Researcher: How does a small helical protein grip a surface that mixes greasy, aromatic side chains with arginines and lysines? That is the problem posed by this site on an archaeal DUF1801 domain-containing protein.

The target sequence is: MLRRLRRTIQAAAPDAEEVLSYGMPAFRQRRILVYFAAFKDHCSLFVGSAGVRRQFSAELGPFMTGKGTARFTPDRPLPARLVTRIVKARVAEIAVRRAT

The starting minibinder is: SRREELVLERLAAVLEAALAAGRKPSPDDVRENREALAEIVRREDIDESGDDLADLVFERNPRIAREVRAFYPNPEDFQEFKDELADIIREAQ

Co-folded model of the target and the binder:
């Protein structure tokens, strides 16, 4: 499950580094892009930006639990295209803030 | 920057106070300090996003991060706590 997610994120943000943040896997490019974790019966993706979550809220809706965690399973994966667009939007958001 | 550091110092102090008391840090602890946070944000013209500031408080204070994480062992719960902190900061901005 997470192997495919990692490949998708790495392709979307080739300069990002996979790190372990507070015991939780994440990708970082200057700032955290996303956190992710595997559980017994699902995986989770947490987008590190409320603005990006809002931009993709319609597409994320079916996967969302609580306020900011998207859960997915092998039977209902996060579409690779959605993950790609989220990661690229977060990279762009970080780049804009650096410029200011 | 120095302006970020003032917000981060206040957040760290709030979290530390709960930990020192042996209590689970909660969004309510941060909310009780909302007016002080808002004054710092306004006075210093903070432009860093609440999401980034919530990450930075833990990144720059790894002992606090470990101790808070012990009260939130489920990673999803910890992320929701961080998002609540980010919301409180955004409301002050």
């Amino acid at each position: 499950m997470l192997r495919r997610l990692r490949r998708t994120i790495q392709a979307a943000a080739p300069d990002a580094e996979e790190v372990l943040s507070y015991g939780m896997p994440a990708f970082r490019q200057r700032r955290i892009l996303v956190y992710f974790a595997a559980f017994k019966d699902h995986c989770s993706l947490f987008v590190g930006s409320a603005g990006v979550r809002r931009q993709f809220s319609a597409e994320l809706g079916p996967f969302m639990t609580g306020k900011g965690t998207a859960r997915f399973t092998p039977d209902r994966p996060l579409p690779a295209r959605l993950v790609t667009r989220i990661v690229k939007a977060r990279v762009a958001e970080i780049a804009v803030r650096r410029a200011t | 920057s120095r302006r970020e550091e003032l917000v981060l110092e206040r957040l760290a102090a709030v979290l530390e106070a709960a930990l020192a008391a042996g209590r689970k840090p909660s969004p309510d602890d941060v909310r009780e300090n909302r007016e002080a946070l808002a004054e710092i944000v306004r006075r210093e013209d903070i432009d860093e996003s609440g999401d980034d500031l919530a990450d930075l408080v833990f990144e720059r204070n790894p002992r606090i991060a470990r101790e808070v994480r012990a009260f939130y062992p489920n990673p999803e719960d910890f992320q929701e706590f961080k998002d609540e902190l980010a919301d409180i900061i955004r409301e002050a901005q």

Modeller: All structures and binding outcomes here come from computer models, not measurements. The binder approaches mainly with helices 3 and 5, placing acidic groups against the target's Arg28, Arg31, Arg53, Lys67, Arg71 and Arg90. Mutations always refer to the binder, and each variant is compared with the parent sequence, the best design so far.

Researcher: What does Gln79→Phe do in helix 5?

Modeller: It scores above the starting design and becomes the parent sequence. Both side chains lie against the target's Met24, Tyr35 and Phe46, but an aromatic ring probably suits that nonpolar patch better than an amide. Binder Lys82 trades its hydrogen bond with Tyr35 for packing.

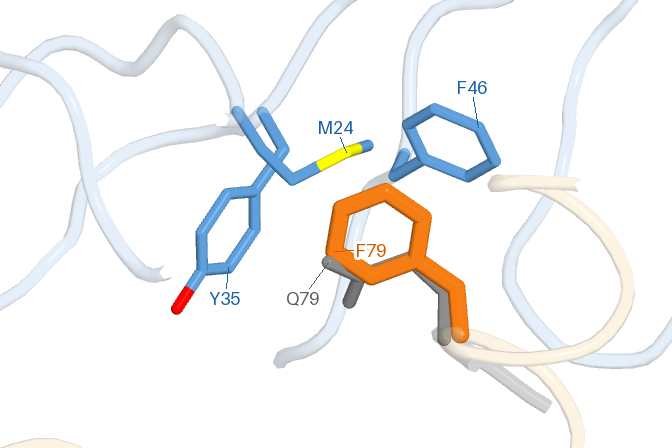
Gln79→Phe beside Met24, Tyr35 and Phe46, with the old side chain gray, the new one orange and target residues blue. Here and below, any dashes link polar atoms that lie close in one sampled model; the text counts only contacts that most of the models share.

Researcher: And Phe79→Val + Asp83→Glu?

Modeller: Computed binding goes down. Valine touches the same three target residues, and Glu83 keeps the salt bridge to target Arg53. The smaller valine may fill the patch less well, though either mutation could contribute.

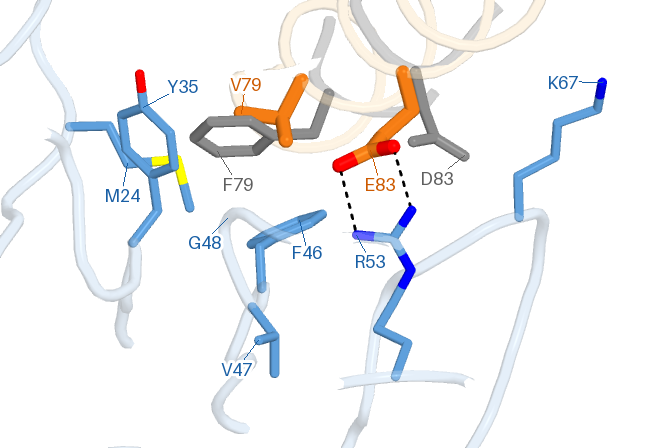
Phe79→Val + Asp83→Glu with target Met24, Tyr35, Phe46 and Arg53.

Researcher: What about Glu4→Tyr + Asn74→His?

Modeller: Predicted affinity increases, and both are carried forward. In the loop before helix 5, histidine rests against target Phe39, which asparagine only grazed. Tyr4, in helix 1, brushes target Arg31, where glutamate had no lasting contact. The ring pairing is a plausible cause, but it is not isolated.

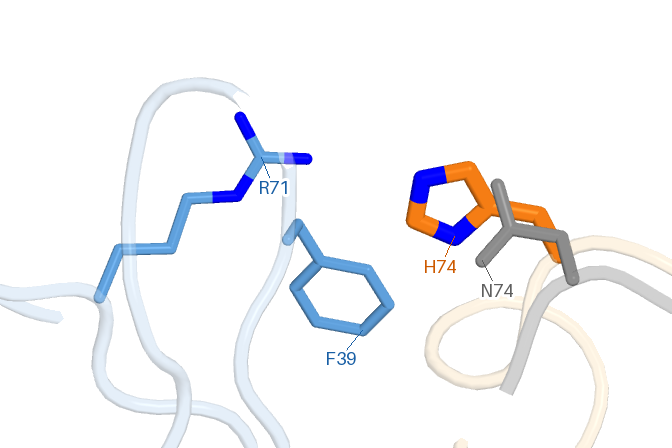
Asn74→His near target Phe39 and Arg71.

Researcher: How does Asp51→Glu + Leu56→Gln fare in helix 3?

Modeller: It scores far below the parent sequence. Glu51 keeps aspartate's contacts with target Gly48, Ser49 and Ala50, but comes near the like-charged target Glu93. Position 56 only skims target Arg31 either way. Repulsion or the loss of leucine's nonpolar bulk may be responsible.

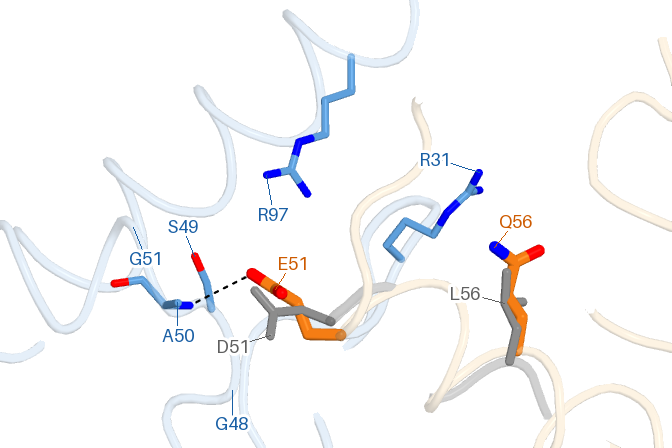
Asp51→Glu + Leu56→Gln with target Arg31, Gly48, Ser49 and Ala50.

Researcher: What happens with Ser49→Arg + Glu59→Lys?

Modeller: This is a much poorer predicted binder. Loop residue 49 goes from grazing target Arg97 to forming a salt bridge with target Glu93, but sits near target Arg90. In helix 3, position 59 leaves target Ile32, hydrogen-bonds to target Tyr22 through its backbone and puts a positive charge beside target Arg28. The two repulsions may outweigh the new bonds.

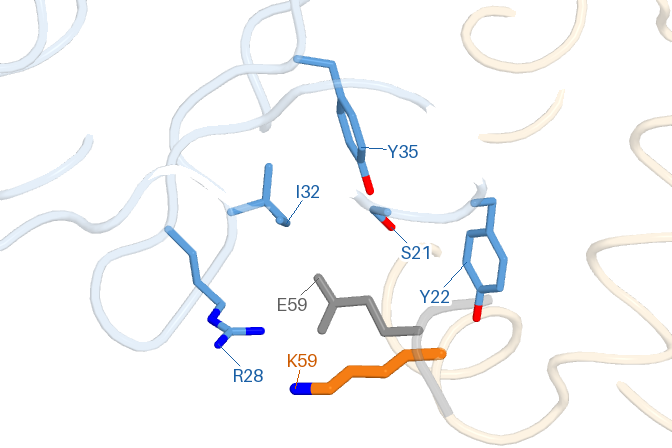
Glu59→Lys among target Tyr22, Arg28 and Ile32.

Researcher: And Asp55→Glu + Glu59→Phe, both in helix 3?

Modeller: Predicted affinity decreases sharply. Glu55 retains aspartate's contacts with target Ile32 and Tyr35 and adds a hydrogen bond to target Tyr22. Phe59 loses Ile32 and finds no steady partner, so an acid near a basic surface is exchanged for an apparently idle ring.

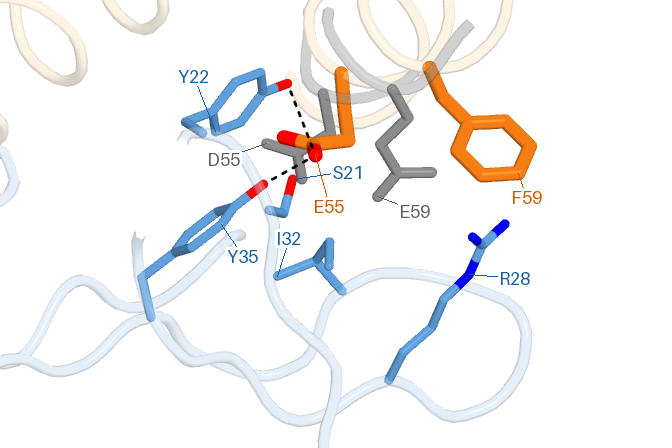
Asp55→Glu + Glu59→Phe with target Tyr22, Arg28, Ile32 and Tyr35.

Researcher: What about Asp55→Glu + Phe58→Trp?

Modeller: The pair is predicted to be damaging. Glu55 now forms a salt bridge with target Arg31 and bonds to the target's Ile32 backbone, giving up the hydrogen bond to Tyr35. Tryptophan meets target Tyr22 just as phenylalanine did. The shorter aspartate may fit this spot better.

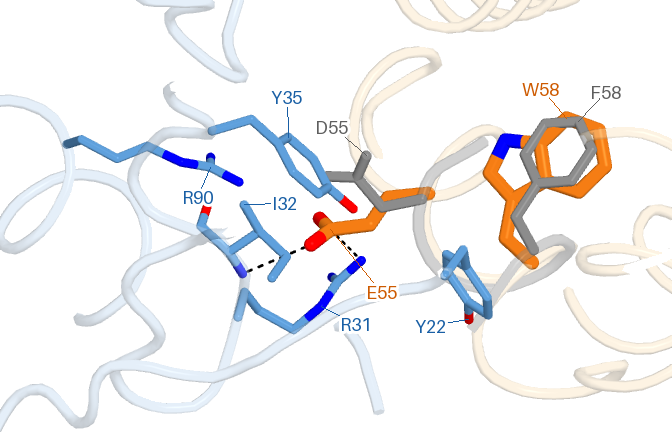
Asp55→Glu + Phe58→Trp with target Tyr22, Arg31, Ile32 and Tyr35.

Researcher: What does Phe78→Trp do alone?

Modeller: It scores below the parent sequence. This helix 5 ring shifts from target Tyr22 to Met24, while binder Asp55 and Glu59 lose their packing against target Tyr35 and Ile32. The larger ring may be nudging helix 3 out of place.

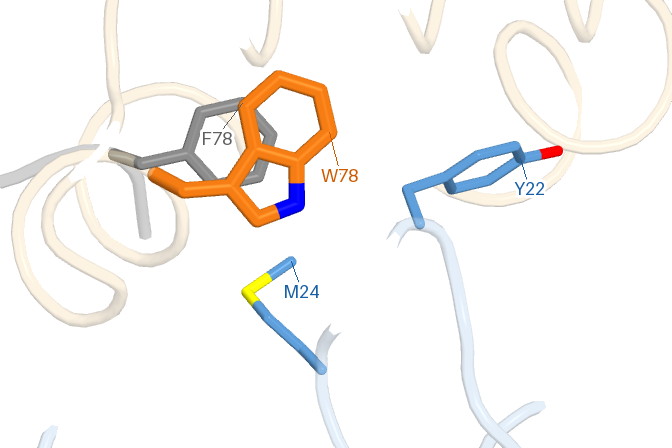
Phe78→Trp beside target Tyr22 and Met24.

Researcher: And Glu59→Lys + Pro75→Leu?

Modeller: Computed binding goes down steeply. Lys59 leaves target Ile32 for Ser21 and Tyr22. Early in helix 5, leucine keeps proline's contact with target Met24 but loses Phe39. Binder Asp55 also slips off target Ile32 and Tyr35, suggesting a wider disturbance.

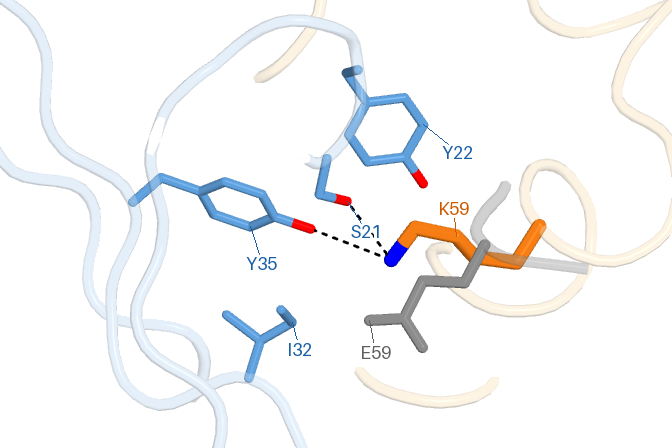
Glu59→Lys with target Ser21, Tyr22 and Ile32.

Researcher: What about Phe79→Val by itself?

Modeller: Predicted affinity decreases. Valine still reaches target Met24, Tyr35 and Phe46, so the partners alone do not explain it. A small branched side chain presumably covers less of them than a broad ring.

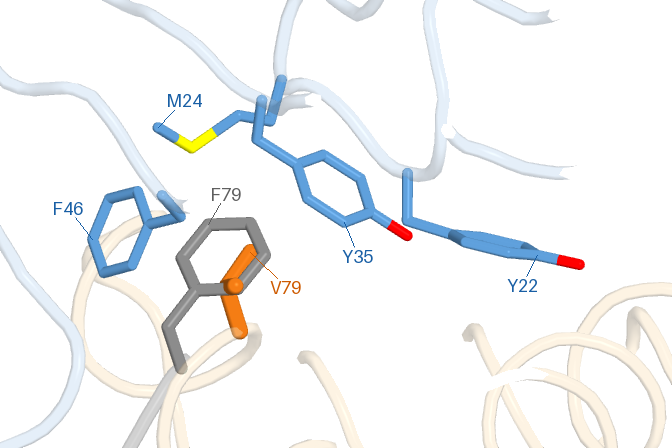
Phe79→Val against target Met24, Tyr35 and Phe46.

Researcher: And Phe79→Val + Arg90→Met?

Modeller: That scores far below the parent sequence. Val79 loses target Met24. Late in helix 5, methionine removes binder Arg90's like-charge encounter with target Arg53 and touches target Ala50. Yet the drop exceeds that for valine alone, so this apparent relief seems to carry a cost.

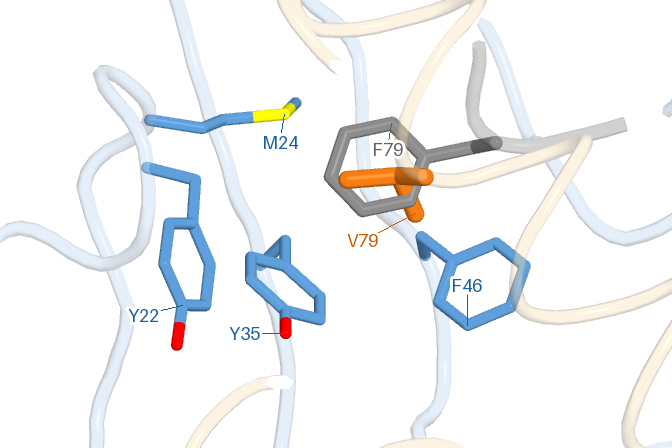
Phe79→Val with target Tyr22, Met24, Tyr35 and Phe46.

Researcher: How does Asp47→Gly + Phe79→Met do?

Modeller: It is a poorer predicted binder. Glycine gives up the loop's faint contacts with target Arg97 and Thr100. Methionine keeps phenylalanine's three partners and adds target Tyr22, but a flexible chain may fit them less snugly than a ring.

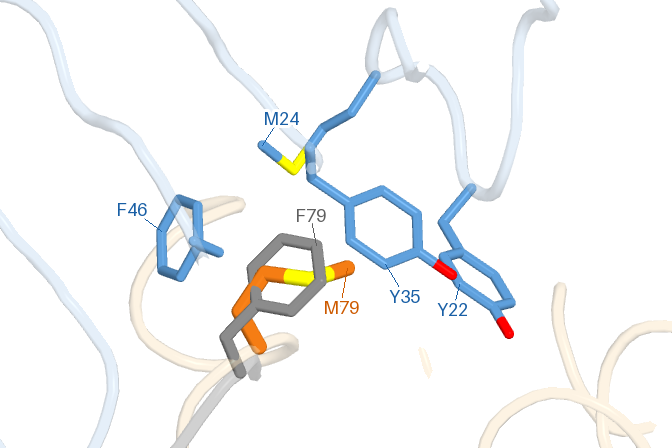
Phe79→Met with target Tyr22, Met24, Tyr35 and Phe46.

Researcher: What about Asn33→Phe + Phe79→Met?

Modeller: Computed binding again goes down. Position 33, in helix 2, has no lasting target contact before or after, and Met79 meets the usual three partners. Methionine is common to both variants, which casts suspicion on it without isolating it.

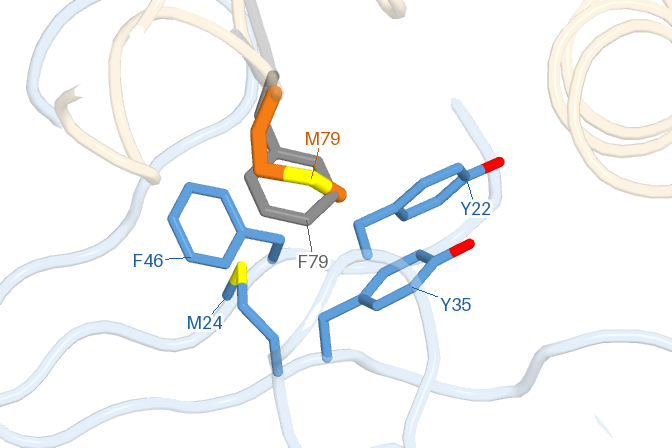
Phe79→Met beside target Met24, Tyr35 and Phe46.

Researcher: And Asp55→Trp + Asp83→Asn?

Modeller: These are predicted to be severely damaging. Tryptophan still touches target Tyr35 but loses the hydrogen bond to it and the contact with target Ile32. Asn83 gives up the salt bridge to target Arg53 and the bond to target Gly68's backbone, leaving only glancing contacts. Either set of losses could matter.

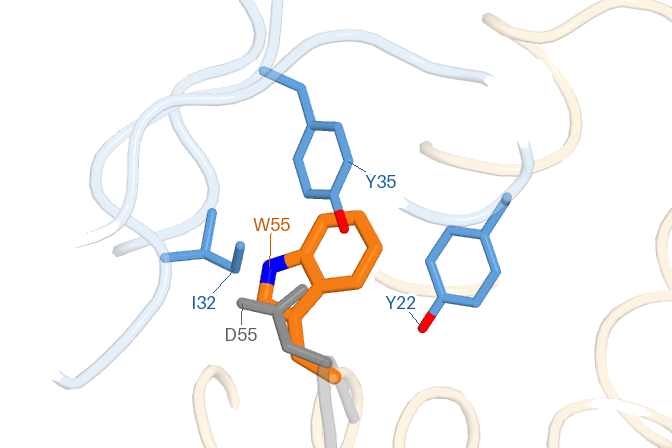
Asp55→Trp with target Tyr22, Ile32 and Tyr35.

Researcher: What happens with Glu67→Arg + Asp83→Val?

Modeller: Predicted affinity increases, making this the parent sequence. Position 67, in helix 4, has no steady target contact in either form. Val83 also sacrifices the bonds to target Arg53 and Gly68, but stays against target Lys67, while binder Phe79 gains target Val47 and Gly48. The salt bridge thus appears dispensable, and a nonpolar neighbour may help the ring settle, though Arg67 could contribute.

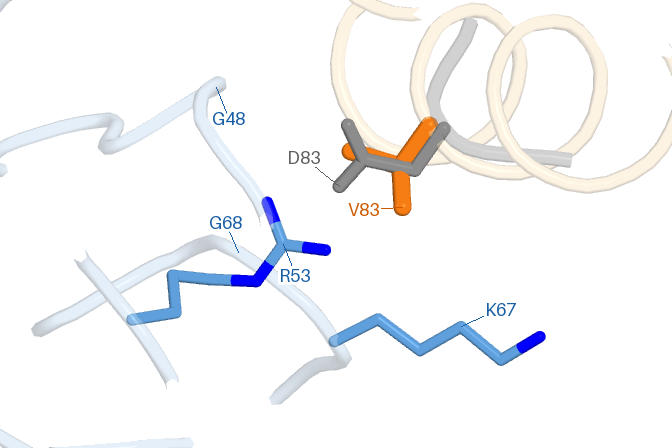
Asp83→Val with target Gly48, Arg53, Lys67 and Gly68.

Researcher: And Asp52→Asn + Ala65→Phe?

Modeller: It scores below the new parent sequence. In helix 3, Asn52 still touches target Arg31, but replaces salt bridges to target Arg90 and Arg97 with a hydrogen bond to Arg90. In helix 4, Phe65 meets target Tyr22 as alanine did. Losing the charge among arginines is a likely cost.

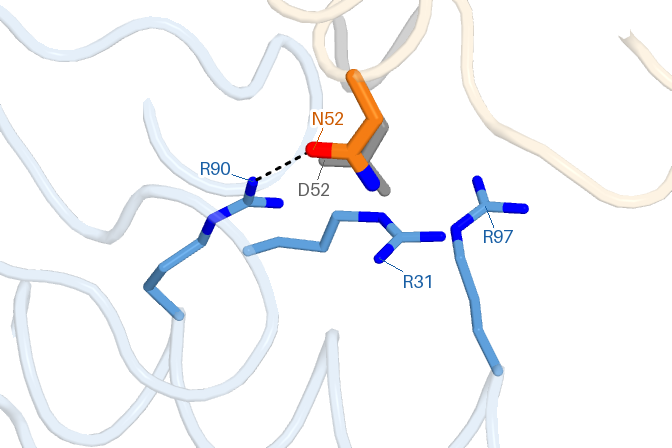
Asp52→Asn among target Arg31, Arg90 and Arg97.

Researcher: What about Asp51→Glu + Asn61→Lys?

Modeller: The pair is predicted to be tolerated, with essentially no change, and is not carried forward. Glu51 loses the bond to target Ala50's backbone and again approaches target Glu93, while loop position 61 stays out of contact. This hints that Leu56→Gln drove the earlier large drop, although the backgrounds differ.

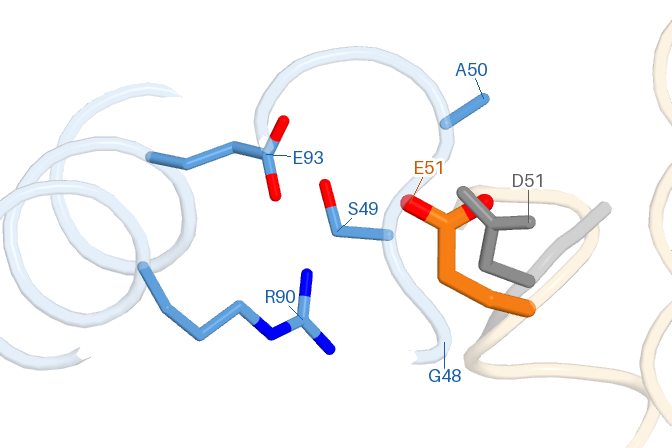
Asp51→Glu with target Gly48, Ser49, Ala50 and Glu93.

Researcher: And Val41→Ile + Glu84→Asp?

Modeller: The combination is predicted to be advantageous and is kept. In helix 5, Asp84 preserves the salt bridge to target Lys67 without glutamate's packing. Position 41, in helix 2, has no steady target contact either way. Binder Asp47 gains a backbone hydrogen bond to target Arg97 as Asp52 loses its salt bridge there. These contacts do not clearly explain the gain.

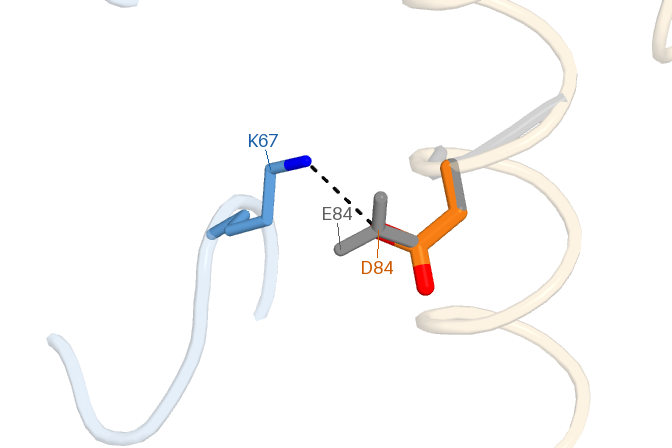
Glu84→Asp beside target Lys67.

Researcher: Which design comes out best overall?

Modeller: That last one, carrying Glu4→Tyr + Val41→Ile + Glu67→Arg + Asn74→His + Gln79→Phe + Asp83→Val + Glu84→Asp. It scores far above the start, with a confidently modelled interface.

Its sequence is: SRRYELVLERLAAVLEAALAAGRKPSPDDVRENREALAEIIRREDIDESGDDLADLVFERNPRIARRVRAFYPHPEDFFEFKVDLADIIREAQ

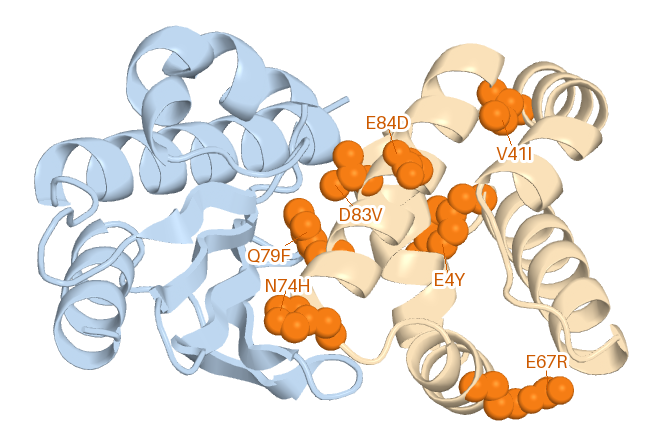
The final complex, with the target pale blue, the binder pale orange and side chains that differ from the start as orange spheres.

Researcher: So what does this target want from a binder?

Modeller: The predictions favor a nonpolar centre bordered by acids. The clearest preference is phenylalanine at binder position 79, covering target Met24, Tyr35 and Phe46. Around it, binder Phe58, Ala65 and Phe78 meet target Tyr22, binder His74 and Pro75 meet target Phe39, and binder Val83 lies along target Lys67.

At the border, the best design pairs binder Asp52 with target Arg90, Asp55 with target Tyr35, and Asp84 and Asp87 with target Lys67. Binder Glu76 and Glu80, never varied, bond to the target's His42, Ser44, Thr69 and Arg71 between them.

In the binder, the predictions argue against valine or methionine at 79 and tryptophan at 78. More tentatively, since the mutations came in pairs, avoid enlarging Asp55, removing the acid at 52 or 59, or replacing Leu56 with glutamine or Arg90 with methionine.